The target is the C4-type zinc ribbon domain-containing protein from candidate division WOR-3 bacterium.

Target sequence: MNPTLELLRALEEFDMIIRDLQRPDYKKLGFAMGKNVVLFLKSVEEEREKIRKKIDKNLLAEYDRIKKRYGERVVVQVVKDFCGGCYVKLPSGIAARCQNEILTCPHCGRFLYRIK

Starting binder sequence: MEVEELLEELKKLFEELVEKGRPYAYTKLFYITADIAESPEKDEDSERDVESFLKLVIHILRRALRRQREQ

Here is the predicted structure of the unmutated complex.
């Protein structure tokens, strides 16, 4: 898999975890925001920033735009030549190339990856 | 629940997420979690804070695993 695409996938995982840590209902679930949780959140945010610094600025801007639009599932798998985010069939050229190239769905703009 | 039991559950969850998902992110998260859990303070307040922290990380990892299964 392209190294930049691995970084984009990792960036989305950190974004989702940070969102989960900021859920307002954790007190009702019995979780407290103690010093270790605060430190964990700070450390995760620092790792997130390190990843962002390694990504090309234009790709990062596209990631941020798509995340703002959809909130989640910004980097998605190609499933049987379909976009895993919007489920529209991908042109055969894009579906074949997304294994080696950083490509986006022409319908929704999500980043595409393929395992194998 | 003992901290040792929580650490064993965390190890299982991290291994599953690394193996089935995004190993770069969860390898980093594992080291962050381990650094915090290995705090040198041994007083009663520090032990309770570590236990509460590990329980929350377990909850977060279970949510992450659920999201992977839905893809």
């Amino acid at each position: 898999m392209n190294p930049t695409l691995e970084l984009l996938r990792a960036l989305e995982e950190f974004d989702m975890i940070i969102r989960d840590l900021q859920r307002p209902d954790y007190k009702k679930l019995g979780f407290a925001m103690g010093k270790n949780v605060v430190l964990f959140l700070k450390s995760v945010e620092e790792e997130r920033e390190k990843i962002r610094k390694k990504i090309d600025k234009n790709l990062l801007a596209e990631y941020d735009r798509i995340k703002k639009r959809y909130g989640e599932r910004v980097v998605v798998q190609v499933v049987k030549d379909f976009c895993g985010g919007c489920y529209v069939k991908l042109p055969s050229g894009i579906a074949a190339r997304c294994q080696n190239e950083i490509l986006t769905c022409p319908h929704c703009g999500r980043f595409l990856y393929r395992i194998k | 629940m003992e901290v040792e039991e929580l650490l064993e559950e965390l190890k299982k969850l991290f291994e599953e997420l690394v193996e089935k998902g995004r190993p770069y992110a969860y390898t980093k998260l594992f080291y962050i979690t381990a650094d915090i859990a290995e705090s040198p303070e041994k007083d009663e307040d520090s032990e309770r804070d570590v236990e509460s922290f590990l329980k929350l990380v377990i909850h977060i990892l279970r949510r992450a695993l659920r999201r992977q299964r839905e893809q």

All structures and binding outcomes here are computational predictions, and none has been measured.

Q: How does D49Q/R67Y/Q71I compare with the starting binder, the first parent sequence?

A: It ranks worse and is dropped. On binder helix 3, R67 lies against target M16 and forms a salt bridge with target D20, whereas the tyrosine finds no lasting partner. Binder positions 49 and 71 only graze the target before and after, so the lost charge pair is the likeliest cause.

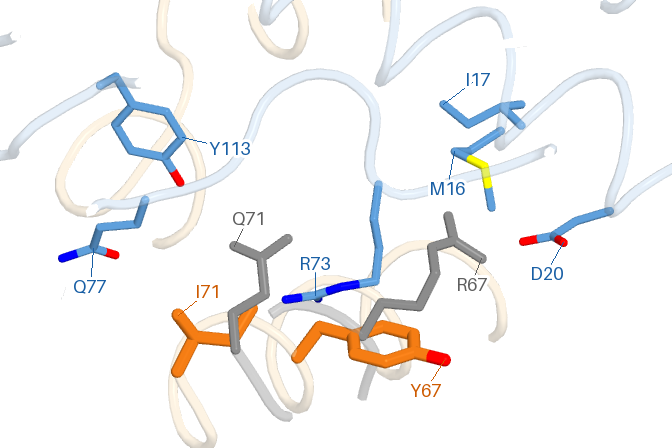
R67Y and Q71I are shown with target M16, D20, Q77 and Y113, with old side chains gray, new ones orange and target residues blue. These views use one predicted model apiece and draw its polar contacts as dashes; a bond that most other predictions lack is treated as absent in the text.

Q: What is the effect of K28Y/D49Q/I60Y/R63E?

A: The predicted effect is negative. Binder Y28 settles against target F14, S43 and E47, while binder Y60 gains a hydrogen bond to target E13 but leaves L21. Reversing the charge at binder 63 removes a salt bridge with target D20, which may help outweigh the new aromatic contacts.

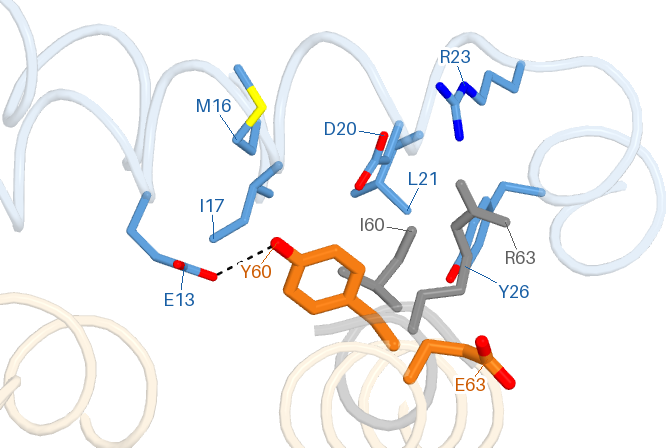
I60Y and R63E appear with target E13, I17, D20, L21 and R23.

Q: How does M1S/D45K/D49Q/H59D fare?

A: It ranks better and becomes the parent sequence. On helix 3, Q49 rests against target M33 and G34, where the aspartate only skimmed nearby residues, and D59 adds a hydrogen bond to target Y26. Binder positions 1 and 45 make no consistent contact. The helix 3 contacts plausibly help, but D49Q also appears in both earlier variants, and no single change can take the credit.

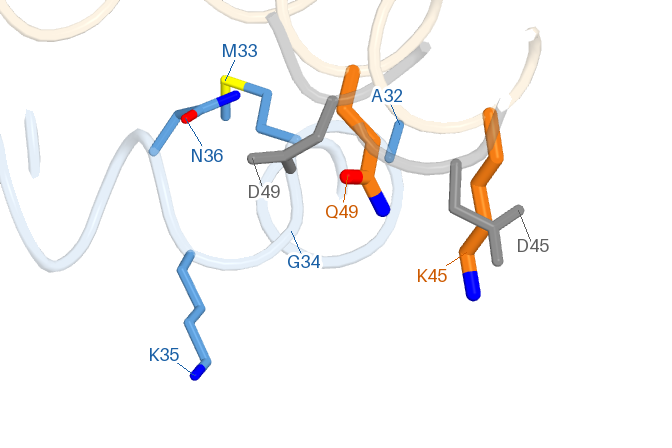
D49Q and D45K are drawn with target M33, G34, K35 and N36.

Q: What happens with Y24D/L29Y/R48M?

A: The modelled interaction gets much weaker. On helix 2, Y24 covers target L7, A10 and I51 and hydrogen-bonds to K54, and the short, charged aspartate does none of this. Binder Y29 gains hydrogen bonds to the target backbone but leaves target F40, while position 48 is peripheral. Uncovering these hydrophobic surfaces is probably costly.

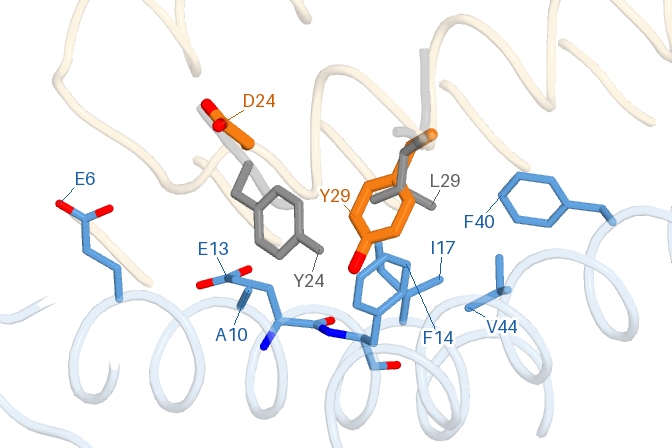
L29Y and Y24D are shown with target A10, E13, F14 and F40.

Q: Where does A25R/I36F/Q71L rank?

A: It scores far below the parent sequence, and the binder docks differently. The small binder A25 fits against target A10, E13 and F14, whereas arginine reaches over to target E47. Binder F36 abandons target N36, L39 and F40 for M33, and the binder's tail loses a hydrogen bond to target Y113. The larger helix 2 side chains may not fit the original arrangement.

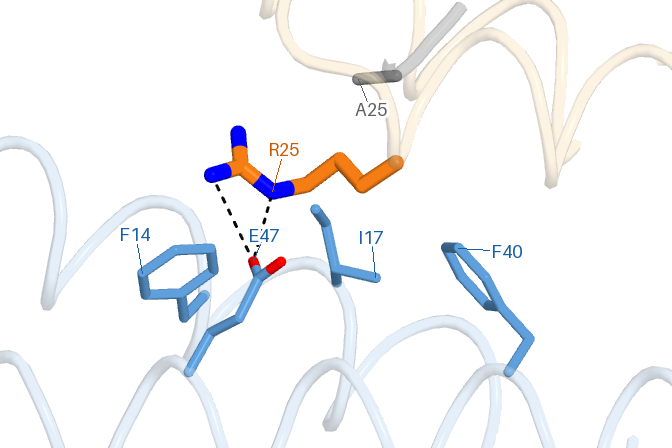
A25R appears with target F14, I17, F40 and E47, with the old binder overlaid on the new pose.

Q: What does P23G/A34L/I60L do?

A: It is computed to be favorable, and these changes join the parent sequence. Binder L60 keeps isoleucine's contacts with target I17, L21 and Y26 and also reaches D20 and F40, suggesting that leucine's branching suits this mostly hydrophobic patch. Binder K28 also gains a salt bridge with target E47. Binder G23 and L34 have no regular target partner, though they could act indirectly.

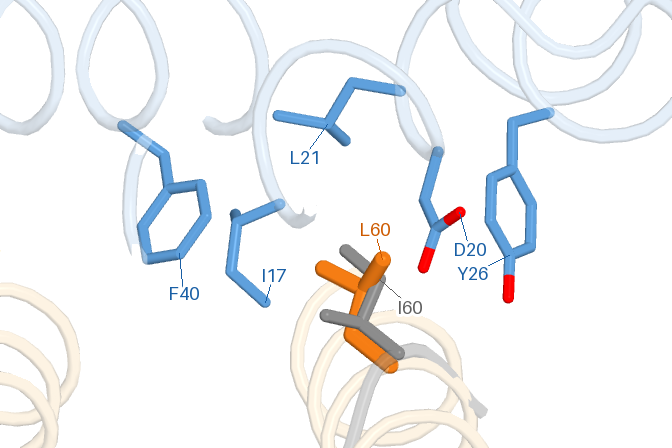
I60L is drawn among target I17, D20, L21, Y26 and F40.

Q: How does Y24F/D59N/R67M/Q71F compare?

A: This variant ranks far worse. Without its hydroxyl, binder 24 loses the hydrogen bond to target K54 and retains only A10. Binder N59 no longer hydrogen-bonds to target Y26, and binder M67 keeps target M16 but cannot pair with D20. These polar losses apparently outweigh the new contacts of binder F71 with target V79, G84 and Y87.

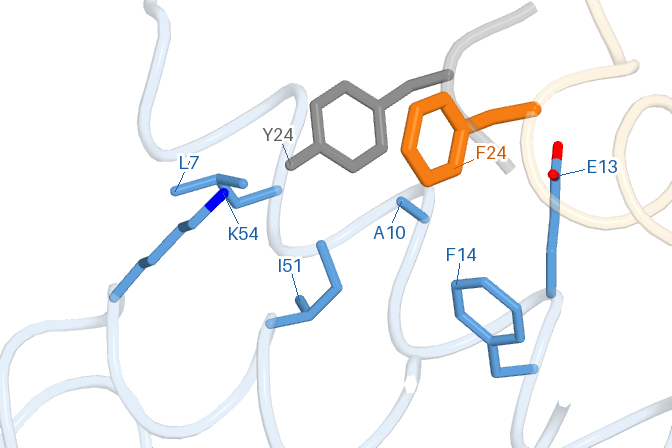
Y24F is shown with target L7, A10, I51 and K54.

Q: What follows from G21D/Q49V/R67Y?

A: The modelled interaction gets weaker. In the binder loop, D21 keeps a backbone hydrogen bond to target R9 and adds a salt bridge. However, binder V49 largely withdraws from target M33 and G34, and binder Y67 touches target M16 without the bridge to D20. Either loss could account for the decline.

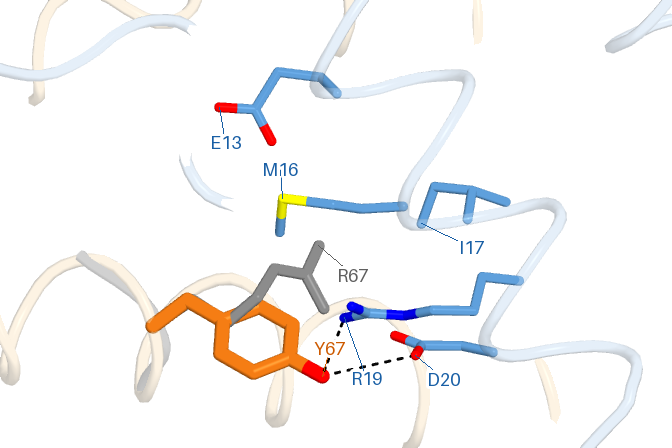
R67Y appears with target M16, R19 and D20.

Q: How does Y24G/A25V/F53L perform?

A: It scores below the parent sequence. Glycine removes everything binder Y24 offered to target L7, A10, I51 and K54. Binder L53 holds target N36 and F40 but lacks the ring's reach to M33 and V37. Binder V25 keeps alanine's partners, so the shortened side chains are the likelier cause.

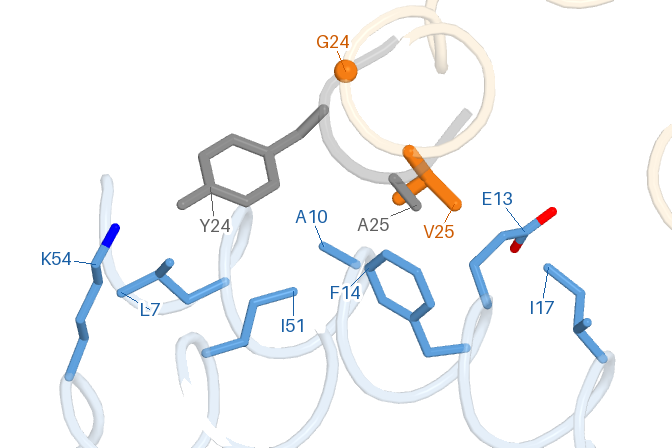
A25V and Y24G are drawn with target L7, A10, F14, I51 and K54.

Q: What is the outcome of Y24W/L60Y/R63L?

A: The predicted effect is strongly negative. Binder W24 gains target F14 but loses L7 and the K54 hydrogen bond. Binder Y60 leaves target Y26 and F40. Binder L63 removes a close like-charge pairing with target R23, but also a hydrogen bond to target Y26. The bulkier rings may disturb the fit, since helix 2 also loses polar links to target E13 and E47.

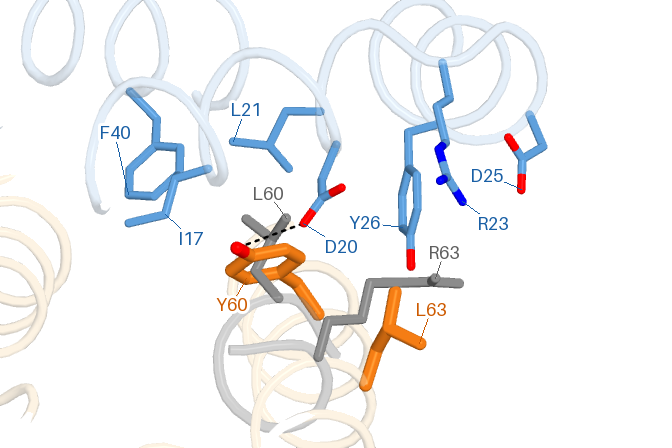
L60Y and R63L are shown with target I17, L21, R23, Y26 and F40.

Q: Where does K28T/F53M/R63I stand?

A: It ranks worse. Binder T28 still touches target F14 and E47 but has no charge for a salt bridge. Binder M53, like leucine before it, misses target M33 and V37, suggesting that this surface suits a broad ring. Binder I63 gives up the hydrogen bond to target Y26, so several losses may contribute.

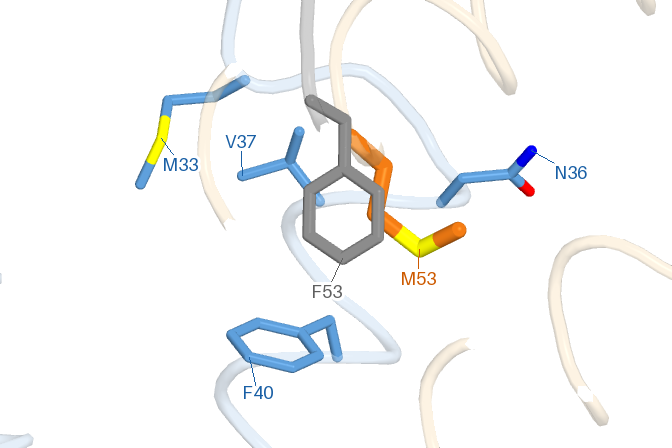
F53M appears with target M33, N36, V37 and F40.

Q: What results from A25Y/I36M/Q49N/L60M?

A: It is computed to be highly unfavorable. Binder Y25 takes up target A10 and I51, while its neighbor Y24 loses both along with target L7, as though the new ring crowds it out. The other changes also shrink coverage: binder M36 leaves target N36, binder N49 leaves target M33 and G34, and binder M60 retains only target I17 and F40.

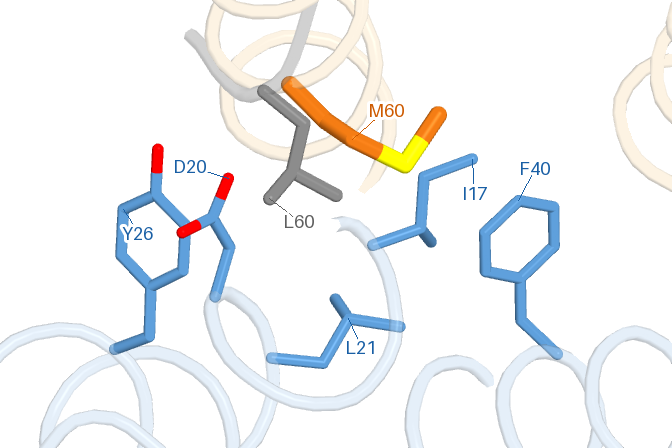
L60M is drawn with target I17, D20, L21, Y26 and F40.

Q: How does Y26F/K28S/F53Q/Q71E fare?

A: It falls far below the parent sequence in rank. Binder F26 lacks the hydroxyl for a hydrogen bond to target E13 and meets I17 instead. Binder S28 replaces the salt bridge to target E47 with a hydrogen bond, and the polar Q53 keeps only target M33. Position 71 was marginal already, so the other changes probably matter more.

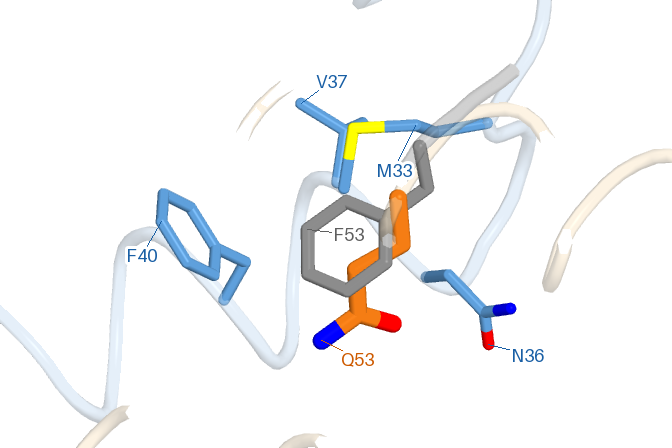
F53Q is shown with target M33, N36, V37 and F40.

Q: What happens with Y24W/Y26N/L56M?

A: The modelled interaction weakens. Binder W24 preserves the hydrophobic contacts with target L7, A10 and I51, but not the hydrogen bond to K54. The shorter N26 only brushes target E13. Binder M56 adds target L21 and F40, which seems insufficient to replace what the tyrosines supplied.

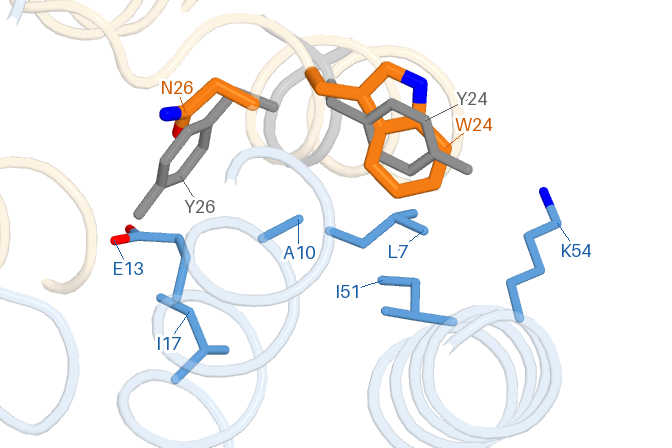
Y24W and Y26N appear with target L7, A10, E13, I51 and K54.

Q: What is the effect of G21E/I32H/D59L/L60F?

A: The variant ranks much worse, and the binder shifts on the target. Binder H32 trades the hydrophobic target F40 and V44 for a hydrogen bond to E47, and binder F60 also loses target F40. Binder E21 and L59 forfeit hydrogen bonds to target R9 and Y26, respectively. Poorer packing around F40 is a plausible cause, though the shift blurs each change's role.

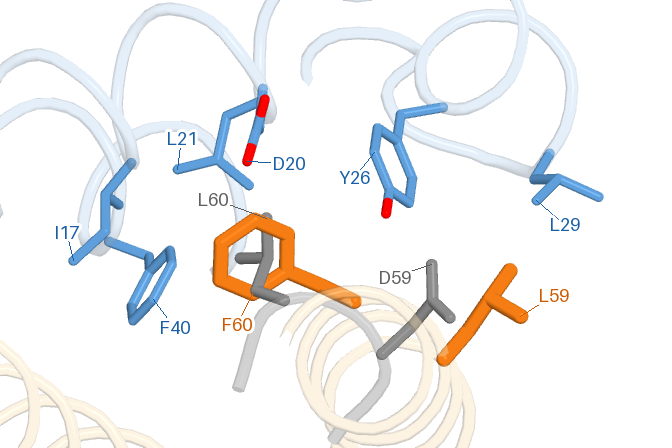
L60F and D59L are drawn with target I17, L21, Y26, L29 and F40.

Q: How does E8A/Y26L/Q49E/L56F compare?

A: A large negative effect is predicted. Binder F56 spreads from target Y26 and M33 onto L21, L29, V37 and F40. Yet binder L26 cannot hydrogen-bond to target E13, binder E49 leaves target M33 and G34, and binder K28 loses its bridge to target E47. Position 8 stays out of contact. Extra packing at 56 does not appear to offset these losses.

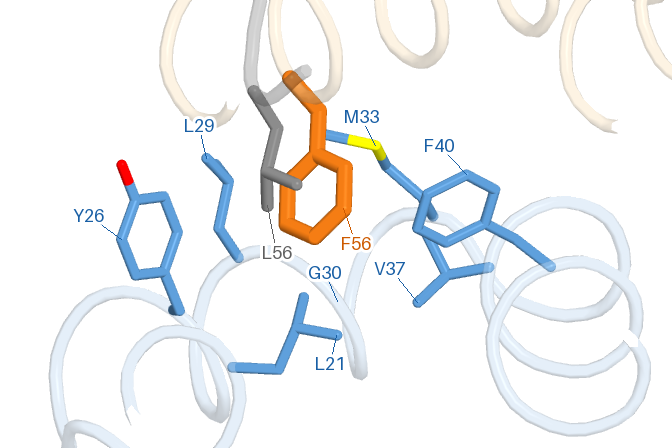
L56F is shown with target L21, Y26, L29, M33, V37 and F40.

Q: What does R22V/K28R/I36Y/Q49D do?

A: It makes the modelled interaction far weaker. Binder R28 keeps the salt bridge with target E47, but binder V22 loses the one with target E13, and D49 disengages. Binder Y36 hydrogen-bonds to target N36 while leaving L39 and F40. Phenylalanine also left those residues, hinting that rings fit poorly at 36.

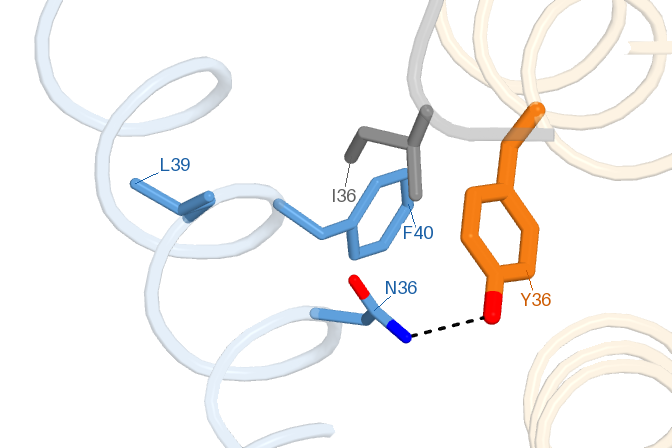
I36Y appears with target N36, L39 and F40.

Q: Where does Y24A/Y26L/V50I/S52A rank?

A: It scores below the parent sequence. Neither binder A24 nor L26 maintains a target contact, so the tyrosines' packing and hydrogen bonds to target K54 and E13 disappear. Binder I50 still only skims target N36, and binder A52 settles against target A32, probably too little in return. The contacts do not explain why the drop is milder than in some other variants lacking just one tyrosine.

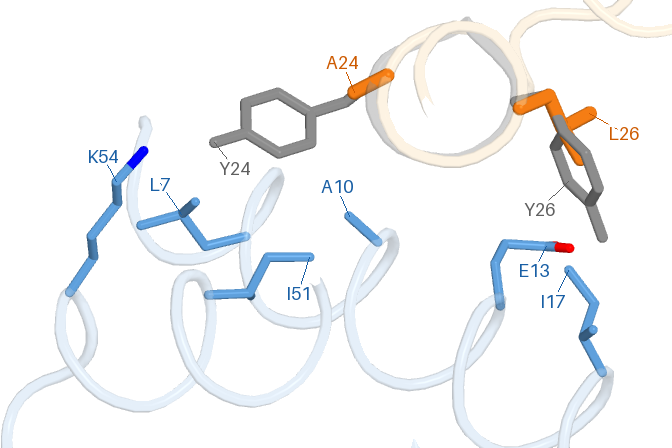
Y24A and Y26L are drawn with target L7, A10, E13, I51 and K54.

Q: What follows from Y26E/I32L/R63F/Q71I?

A: The result is computed to be very unfavorable. Binder E26 puts a negative charge beside target E13, likely turning a hydrogen bond into repulsion. Binder L32 loses target V44, and binder F63 touches target R23 and Y26 without arginine's hydrogen bond. Position 71 remains peripheral, while the unchanged binder Y24 slips from target L7 and K54.

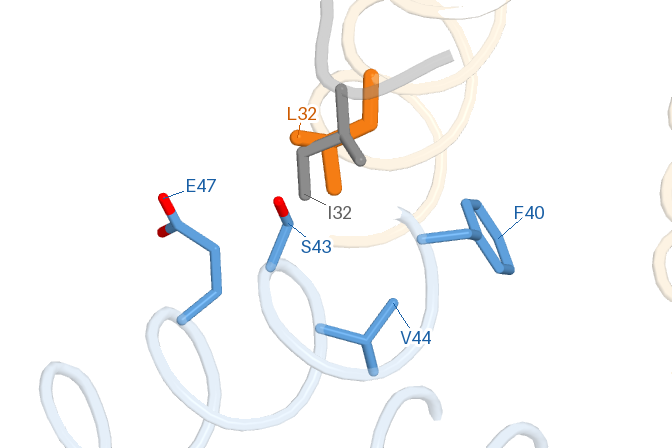
I32L is shown with target F40, S43, V44 and E47.

The best design overall carries M1S/P23G/A34L/D45K/D49Q/H59D/I60L. It ranks better than the starting binder, and its interface is predicted with confidence.

Final binder sequence: SEVEELLEELKKLFEELVEKGRGYAYTKLFYITLDIAESPEKDEKSERQVESFLKLVIDLLRRALRRQREQ

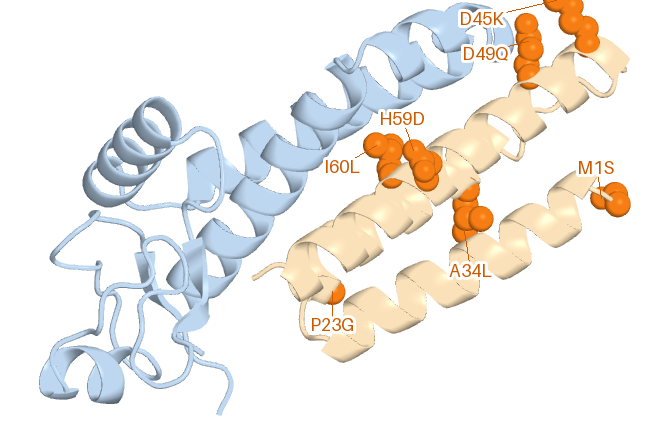
The whole final complex shows the target in pale blue and the binder in pale orange, with side chains that differ from the start as orange spheres.

The predictions favor a closely fitted hydrophobic center bordered by specific polar partners, although each preference is inferred from changes made in groups. On binder helix 2, they favor tyrosine at 24 for target L7, A10, I51 and K54, a small alanine at 25, and tyrosine at 26 for target E13. Aliphatic side chains at binder 29, 32 and 36 gather around target F40, joined from helix 3 by phenylalanine at 53 and leucine at 60.

At the edges, the predictions favor positive side chains at binder 22, 28 and 67, facing target E13, E47 and D20, respectively. Glutamine at 49 beside target M33 and aspartate at 59 bonded to target Y26 complete the pattern. They argue against large side chains at binder 25, rings at 36 or 60, an acid facing target E13, and giving up the tyrosine hydrogen bonds or the salt bridges for extra packing elsewhere.